The binder covers a mostly helical surface of a polyprenyl synthetase family protein from an Anaerolineae bacterium, where nonpolar side chains lie among charged ones. The structures and binding effects described here all come from computation, and none has been measured.

Target sequence: MNTAQSLEAVEQAMYQAIDSDVSVLRDASSHILQAGGKRIRPRLVLLACEAAGGKDLARVIPVAAAVELVHTASVVHDDINDHGVMRRGRPSVNSIWGRTFALLTGDFLFTCVYSLMAPYKDLNIILSDETTA

Starting binder, a 94-residue minibinder: DDDDDDDDDELRAIKRRLRPYLKEFRRKAKRASPEEALELFFDARRYAKSVLPSPELGEIFAIIAFAAVIIDADDDRAEAYVEFFLRTVRRRRQ

In silico complex, binder last:
């Protein structure tokens, strides 16, 4: 799997993770992910693995997706705290859905991170007693 | 017979070694340059492979530990990391 294919797989993993029966959470999460971005952090995860001589990037796709969702949640929460009304040329989540749903969206994105990290169950047990992303 | 008590003791021993390492890793990574960050990643990969029961788990542990560096990095710092790591990948492909 090359870098371009891996970045596409990261996009798929993120959108699968935010796919909720609660439509407002799905729509708000989709809104911020659709604002685009360079996906710098997923790229960096993939590059670190490749720099170490890793050949199978597929195994780290969930980590790359999780990192972007943590970043996205932080952006949502920062916009609430800073009263930001615009993000990347689009209305912020808090300006569209209000502060309460923006907070829930940020928290929802963190729960999606735990879902993405589920395949690493043995490592999650080792890491679970610490505050980690 | 390898029951749950033996597995719990092994897991507890692994946790005792990895948790202080991860804490120190995060402290060092807080202000790491791109070169320092890559070096920390290689060190974490090597150490985790010596502690965890498989090389695959060690590699994934190191990537997860490095993810904390990436999460805390602002866009300028992350871009600097991308540029340096990309040069490293290109050099290794030669």
């Amino acid at each position: 799997m090359n870098t371009a294919q891996s970045l596409e797989a990261v996009e798929q993993a993120m959108y699968q993770a935010i796919d909720s029966d609660v439509s407002v959470l799905r729509d708000a999460s989709s809104h911020i992910l659709q604002a685009g971005g360079k996906r710098i952090r997923p790229r960096l995860v993939l590059l670190a693995c490749e720099a170490a001589g890793g050949k199978d990037l597929a195994r780290v796709i969930p980590v790359a997706a999780a990192v972007e969702l943590v970043h996205t949640a932080s952006v949502v929460h920062d916009d609430i705290n800073d009263h930001g009304v615009m993000r990347r040329g689009r209305p912020s989540v808090n300006s569209i859905w209000g502060r309460t749903f923006a907070l829930l969206t940020g928290d929802f994105l963190f729960t999606c991170v735990y879902s993405l990290m589920a395949p690493y169950k043995d490592l999650n047990i080792i890491l679970s007693d610490e505050t980690t992303a | 017979d390898d029951d749950d008590d033996d597995d719990d003791d092994e897991l507890r021993a692994i946790k005792r070694r990895l948790r202080p390492y991860l804490k120190e890793f995060r402290r060092k990574a807080k202000r790491a340059s791109p070169e320092e960050a890559l070096e920390l990643f290689f060190d974490a990969r090597r150490y985790a492979k010596s502690v965890l029961p498989s090389p695959e788990l060690g590699e994934i542990f190191a990537i997860i530990a490095f993810a904390a560096v990436i999460i805390d990095a602002d866009d300028d710092r992350a871009e600097a990391y991308v540029e340096f790591f990309l040069r490293t990948v290109r050099r290794r492909r030669q």

Each step alters the working design, the best so far, and is judged against it. Substitutions are always in the binder.

Step 1. Binder Val89, in helix 4, rests against target Glu50 and Ala51. What does V89F do?

Prediction: The variant is predicted to bind worse and is dropped. The ring reaches target Leu47 and Ala51, but binder Arg92 loses its hydrogen bond to the Ala51 backbone and binder Arg93 its salt bridge to Glu50. The ring's bulk probably displaces these neighbors.

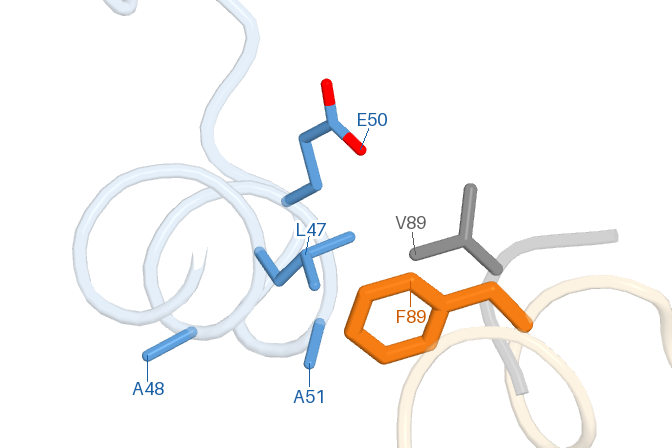
V89F near target Leu47, Glu50 and Ala51, with the old side chain gray, the new one orange and target residues blue. Only one of the repeated predictions is pictured each time, with dashes for its possible hydrogen bonds; only those that persist from model to model count as bonds in the text.

Step 2. Binder Phe42, in helix 2, covers target Ala51 and Ala52. How does F42W compare?

Prediction: Modelled binding is about the same, so Phe42 stays. Tryptophan touches only Ala52, and the larger ring apparently adds nothing useful.

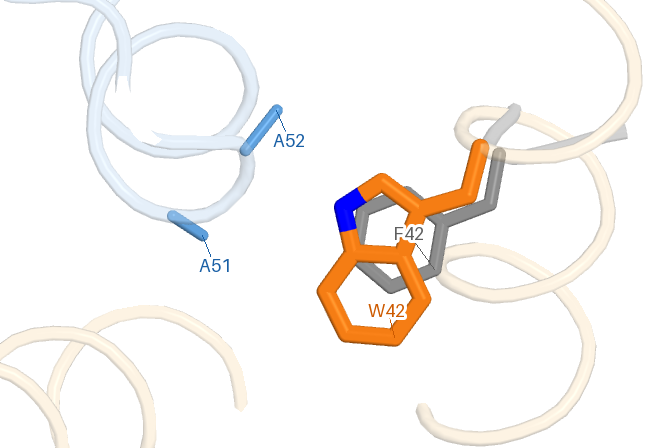
F42W beside target Ala51 and Ala52.

Step 3. Binder Asp74, in a loop, grazes target Arg41. What follows from D74Y?

Prediction: It is predicted to impair binding severely and is discarded. No reliable bound structure emerges, so contacts cannot explain the loss. Aspartate may support the loop's shape or complement the nearby positive charge.

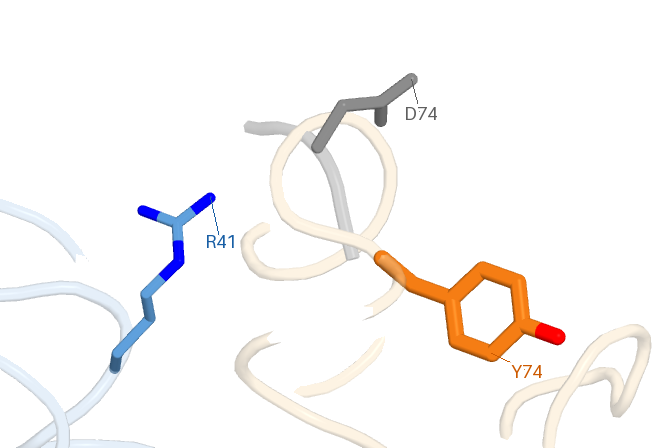
D74Y overlaid on the earlier design's pose, near target Arg41.

Step 4. Binder Ala67, in helix 3, lightly touches target Val63 and Val67. What is the effect of A67G?

Prediction: The substitution is predicted to improve binding and joins the working design. Glycine only brushes target Val67, and no new contact accounts for the gain. Removing the methyl group may let the helix settle more comfortably.

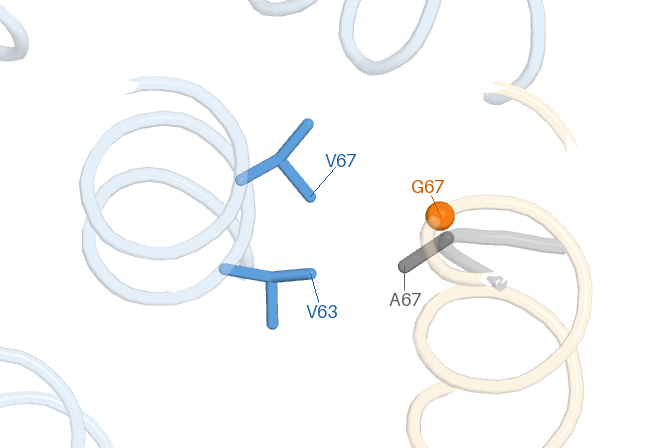
A67G opposite target Val63 and Val67.

Step 5. In helix 1, binder Arg19 forms a salt bridge with target Asp129, while binder Val82 in helix 4 meets target Leu44 and Leu47. How do R19T and V82A fare together?

Prediction: The pair is predicted to bind worse and is set aside. Threonine touches target Glu130 but makes no salt bridge, and alanine hardly reaches the leucines. Either loss could be responsible.

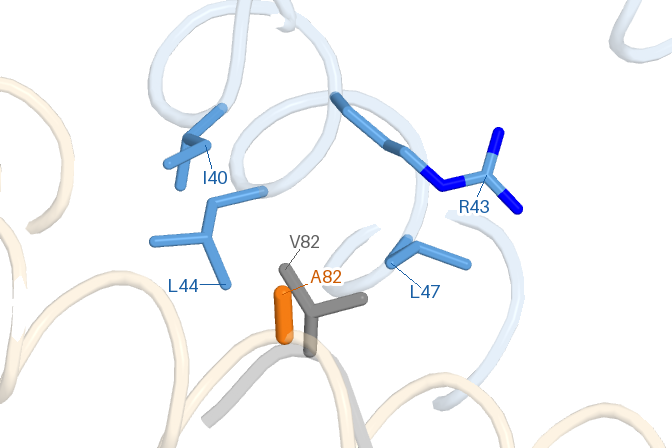
V82A near target Ile40, Arg43, Leu44 and Leu47.

Step 6. Binder Glu79, in helix 4, pairs with target Lys38 and leans on target Ile40. What does E79D do?

Prediction: Computed binding hardly changes, and Glu79 remains. The shorter aspartate only skims both partners, which suggests that this salt bridge contributes little.

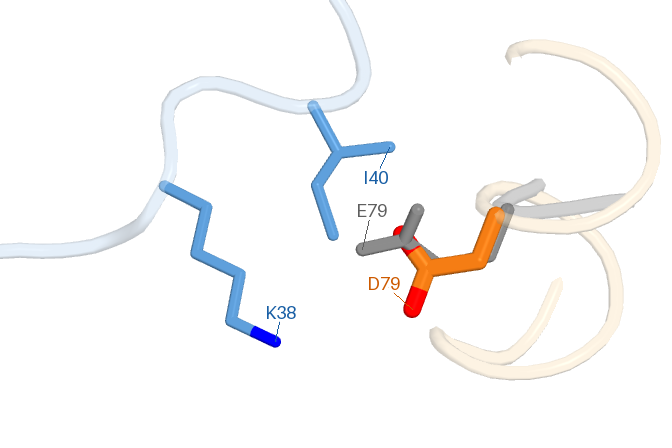
E79D beside target Lys38 and Ile40.

Step 7. Binder Glu56, in helix 3, makes faint contact with target Arg59. What happens with E56D?

Prediction: This is predicted to impair binding and is not kept. Aspartate actually forms a salt bridge with Arg59, so the contacts do not explain the result. Its lower helix propensity is one possible cost.

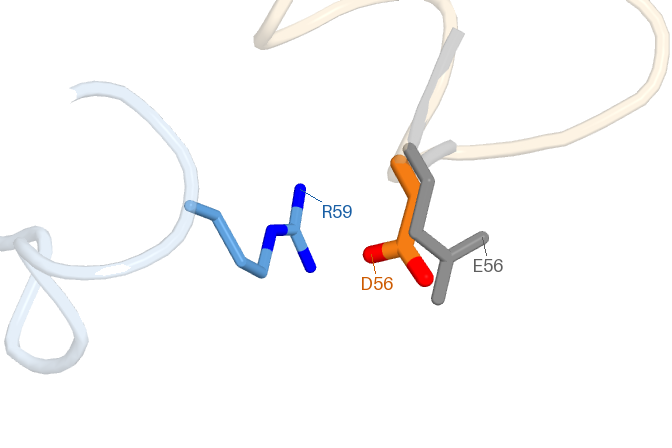
E56D next to target Arg59.

Step 8. Binder Val89 still sits against target Glu50 and Ala51. How does V89I fare?

Prediction: Predicted binding is essentially level, and valine stays. Isoleucine keeps both contacts and adds target Leu47. The site seems to accept modest growth more readily than an aromatic ring.

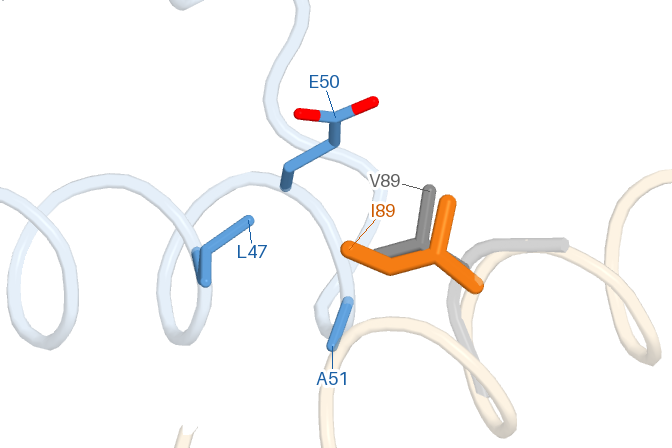
V89I with target Leu47, Glu50 and Ala51.

Step 9. Binder Arg19 pairs with target Asp129. What does R19I do by itself?

Prediction: The variant is predicted to bind worse, so arginine stays. Isoleucine scarcely touches target Asp129 and Glu130. As with threonine, the salt bridge disappears, suggesting that this acidic patch favors a long, positive side chain.

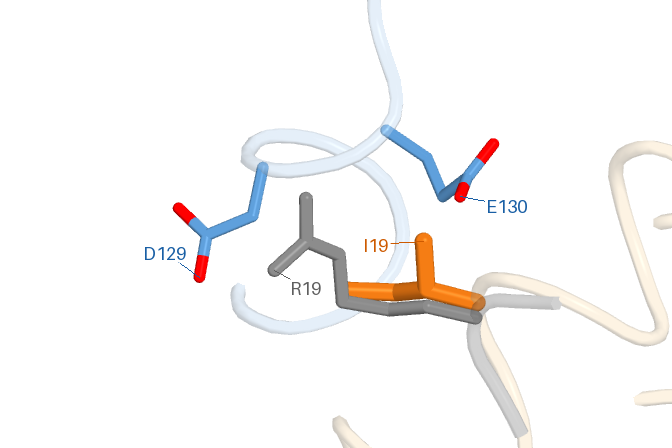
R19I facing target Asp129 and Glu130.

Step 10. Binder Glu59, in helix 3, has no lasting contact with the target. What comes of E59R?

Prediction: The substitution is predicted to impair binding greatly and is rejected. Arginine finds no steady partner either, leaving the cause uncertain. Repulsion from the target's nearby Arg59 is plausible.

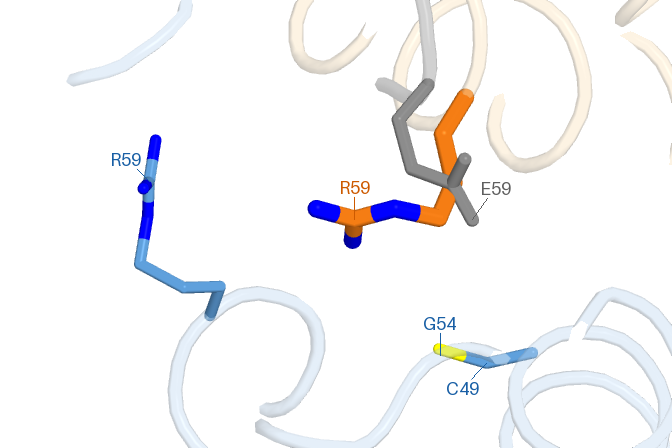
E59R near target Cys49, Gly54 and Arg59.

Step 11. Binder Ile60, in helix 3, contacts target Tyr120 and Leu123, and binder Phe85, in helix 4, lies across target Leu44, Leu47 and Ala48. What do I60M and F85Q do together?

Prediction: The pair is predicted to bind far worse and is dropped. The complex cannot be modelled with confidence. Polar glutamine on a nonpolar patch is a likely cause, though neither substitution is tested alone.

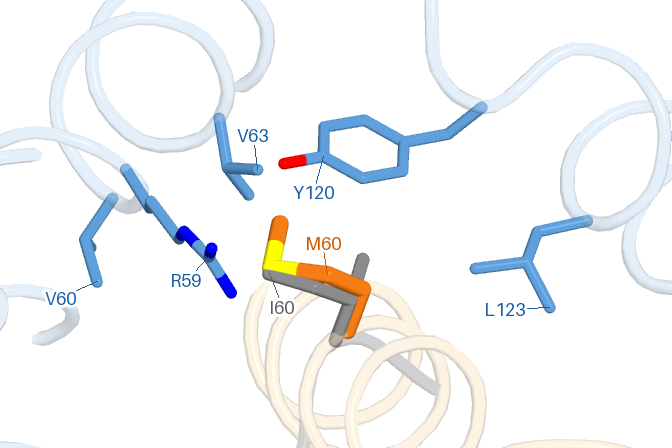
I60M near target Val60, Tyr120 and Leu123.

Step 12. Binder Glu79 pairs with target Lys38, and binder Arg92, in helix 4, hydrogen-bonds to the backbone of target Ala51. How does E79K with R92K compare?

Prediction: Together they are predicted to impair binding, and neither is kept. Binder Lys92 preserves the hydrogen bond, while binder Lys79 touches target Ile40 but loses the salt bridge. Since aspartate was tolerated there, like-charge repulsion may matter more than the missing bridge, but the two effects are not separated.

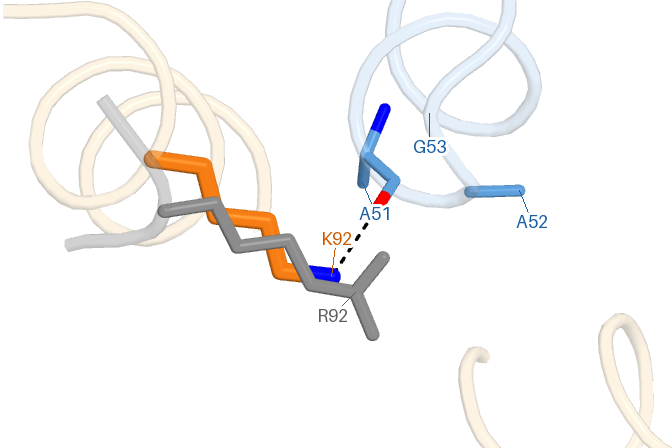
R92K beside target Ala51, Ala52 and Gly53.

Step 13. In helix 3, binder Leu57 touches target Leu123, and binder Phe66 meets target Leu44 and Ala48. In helix 4, binder Ala78 brushes target Ile40 and Leu44, and binder Phe85 covers target Leu44, Leu47 and Ala48. What results from L57F, F66Y, A78V and F85P?

Prediction: This combination is predicted to bind much worse and is abandoned. Its placement on the target is unresolved. Proline removes the ring and probably disrupts helix 4, although the other substitutions may contribute.

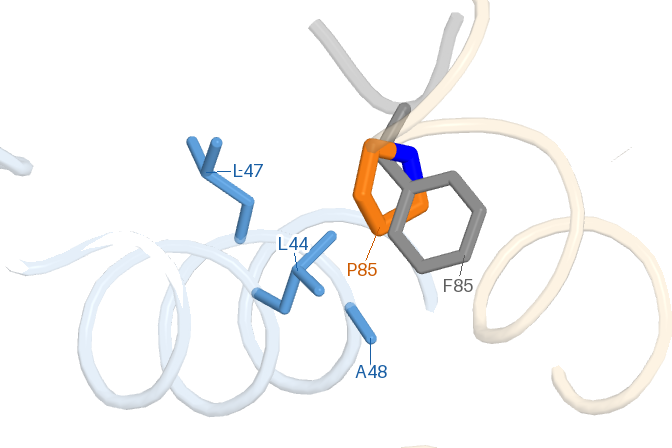
F85P opposite target Leu44, Leu47 and Ala48.

Step 14. Binder Glu59 lacks a steady partner, and binder Thr88, in helix 4, just reaches target Ala51. What do E59M and T88Y do?

Prediction: The variant is predicted to bind better and becomes the working design. Methionine settles on target Ala52 and tyrosine on Ala51. Both plausibly bury more nonpolar surface, and methionine brings no positive charge near target Arg59. Their individual shares are unknown.

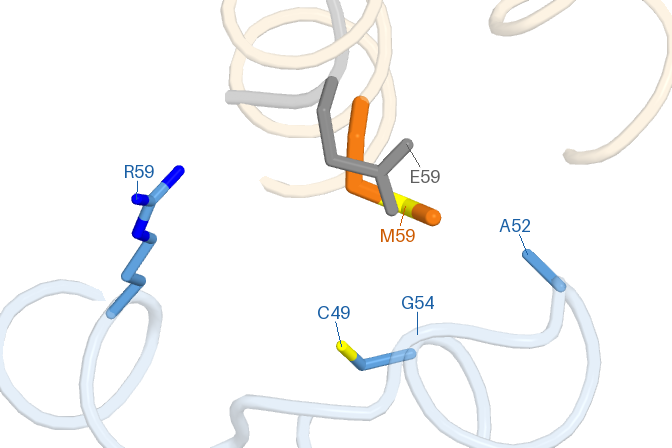
E59M among target Cys49, Ala52, Gly54 and Arg59.

Step 15. Binder Phe42 lies over target Ala51 and Ala52. What is the effect of F42I?

Prediction: Expected binding is much the same, so phenylalanine stays. Like tryptophan, isoleucine retains only Ala52. The position appears to tolerate varied hydrophobic shapes.

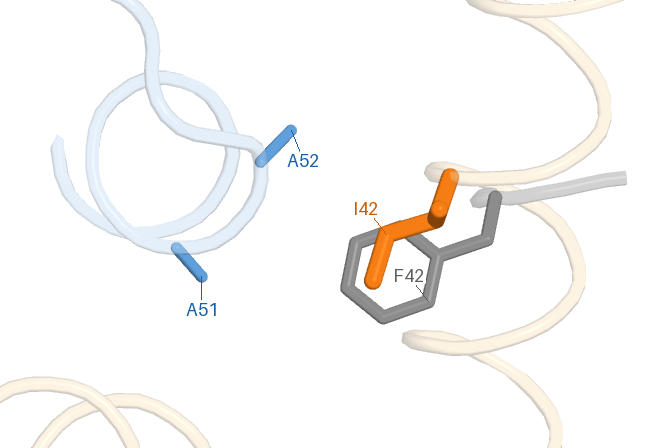
F42I beside target Ala51 and Ala52.

Step 16. Binder Arg45, in helix 2, rests on target Ala52. How does R45V fare?

Prediction: It is predicted to improve binding and is carried forward. Valine keeps the Ala52 contact, and binder Met59 now reaches target Cys49 and Gly54, while some contacts of binder Phe42 and Ile63 lapse. A compact, uncharged side chain may suit this nonpolar spot and leave the methionine more room.

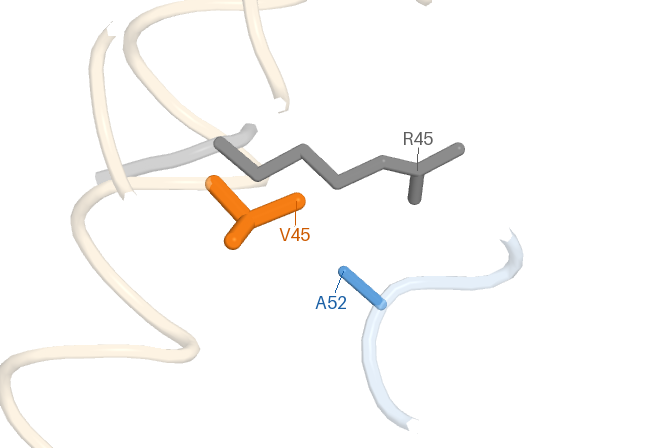
R45V against target Ala52.

Step 17. Binder Ile60 now touches target Arg59, Tyr120 and Leu123. In helix 4, binder Ala78 and Glu79 touch target Ile40, and binder Val89 meets target Glu50 and Ala51. What follows from I60M, A78L, E79D and V89I?

Prediction: The set is predicted to bind better and is adopted whole. Binder Leu78 spans target Ile40, Arg41 and Leu44, and binder Met60 meets target Val60 and Tyr120. Binder Ile89 adds target Leu47, while binder Asp79 only grazes Ile40. E79D and V89I were neutral in an earlier design, which points tentatively to Leu78 or Met60. Methionine's acceptance here also casts more suspicion on F85Q in step 11.

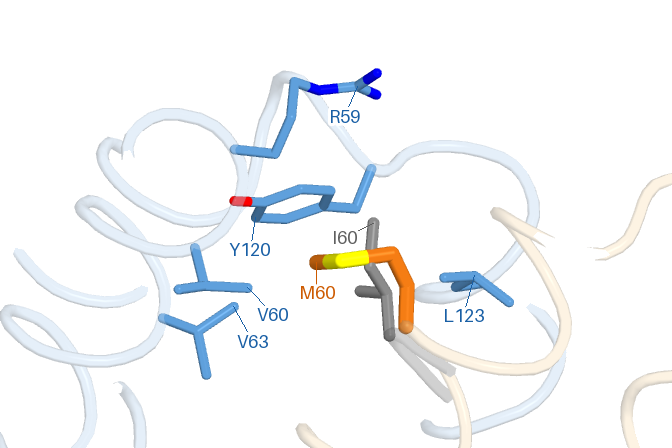
I60M with target Arg59, Val60, Tyr120 and Leu123.

Step 18. Binder Leu78 lies against target Ile40, Arg41 and Leu44. What does L78D do?

Prediction: The change is predicted to impair binding sharply, so leucine stays. Aspartate keeps Ile40 and forms a salt bridge with Arg41, but loses Leu44. The ion pair probably cannot repay the cost of placing a charge on this greasy surface.

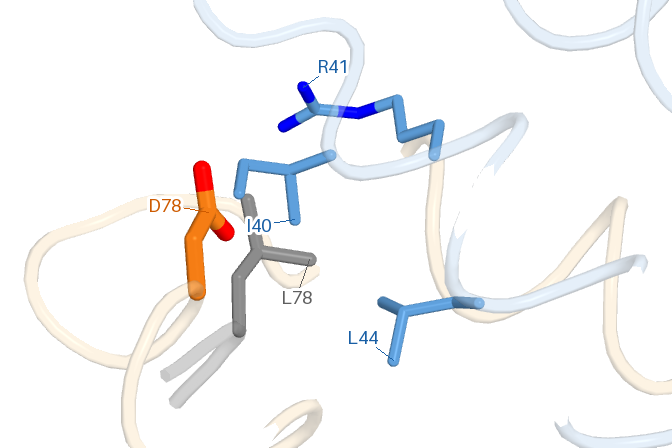
L78D near target Ile40, Arg41 and Leu44.

The best design overall comes from step 17 and carries R45V, E59M, I60M, A67G, A78L, E79D, T88Y and V89I. It is predicted to bind far better than the start, with a confidently modelled interface.

Final binder: DDDDDDDDDELRAIKRRLRPYLKEFRRKAKRASPEEALELFFDAVRYAKSVLPSPELGMMFAIIAFGAVIIDADDDRLDAYVEFFLRYIRRRRQ

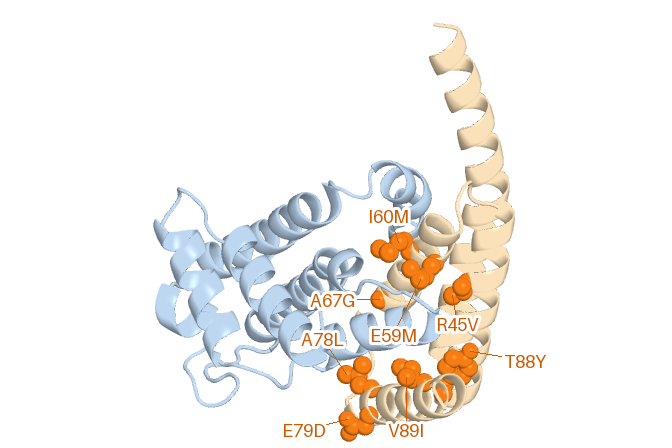
The whole final complex, with the target pale blue, the binder pale orange and side chains that differ from the start as orange spheres.

The predictions favor a broad hydrophobic face on this target. Binder Leu78, Val82, Phe85 and Ile89 cover the strip from target Ile40 to Ala51, with binder Val45, Met59 and Tyr88 around target Ala51 and Ala52. Binder Met60, Phe61, Ile63 and Ile64 meet the patch that includes target Val60, Val63, Tyr120 and Leu127, while nonpolar side chains of helix 1 cover target Ile125 and Ile126. Polar contacts complete the interface: binder Arg19 pairs with target Asp129, binder Glu56 with target Arg59, and the binder backbone at Ile70, Ile71 and Ala73 hydrogen-bonds to target Arg41.

Within the binder, the predictions favor glycine at 67, keeping Arg19, Glu56 and Asp74, and a medium aliphatic side chain at 89, with some freedom among hydrophobic residues at 42. They argue against arginine at 59, aspartate at 78, tyrosine at 74 and phenylalanine at 89, and less directly against lysine at 79 and glutamine or proline at 85. A new salt bridge is not in itself a sign of better predicted binding.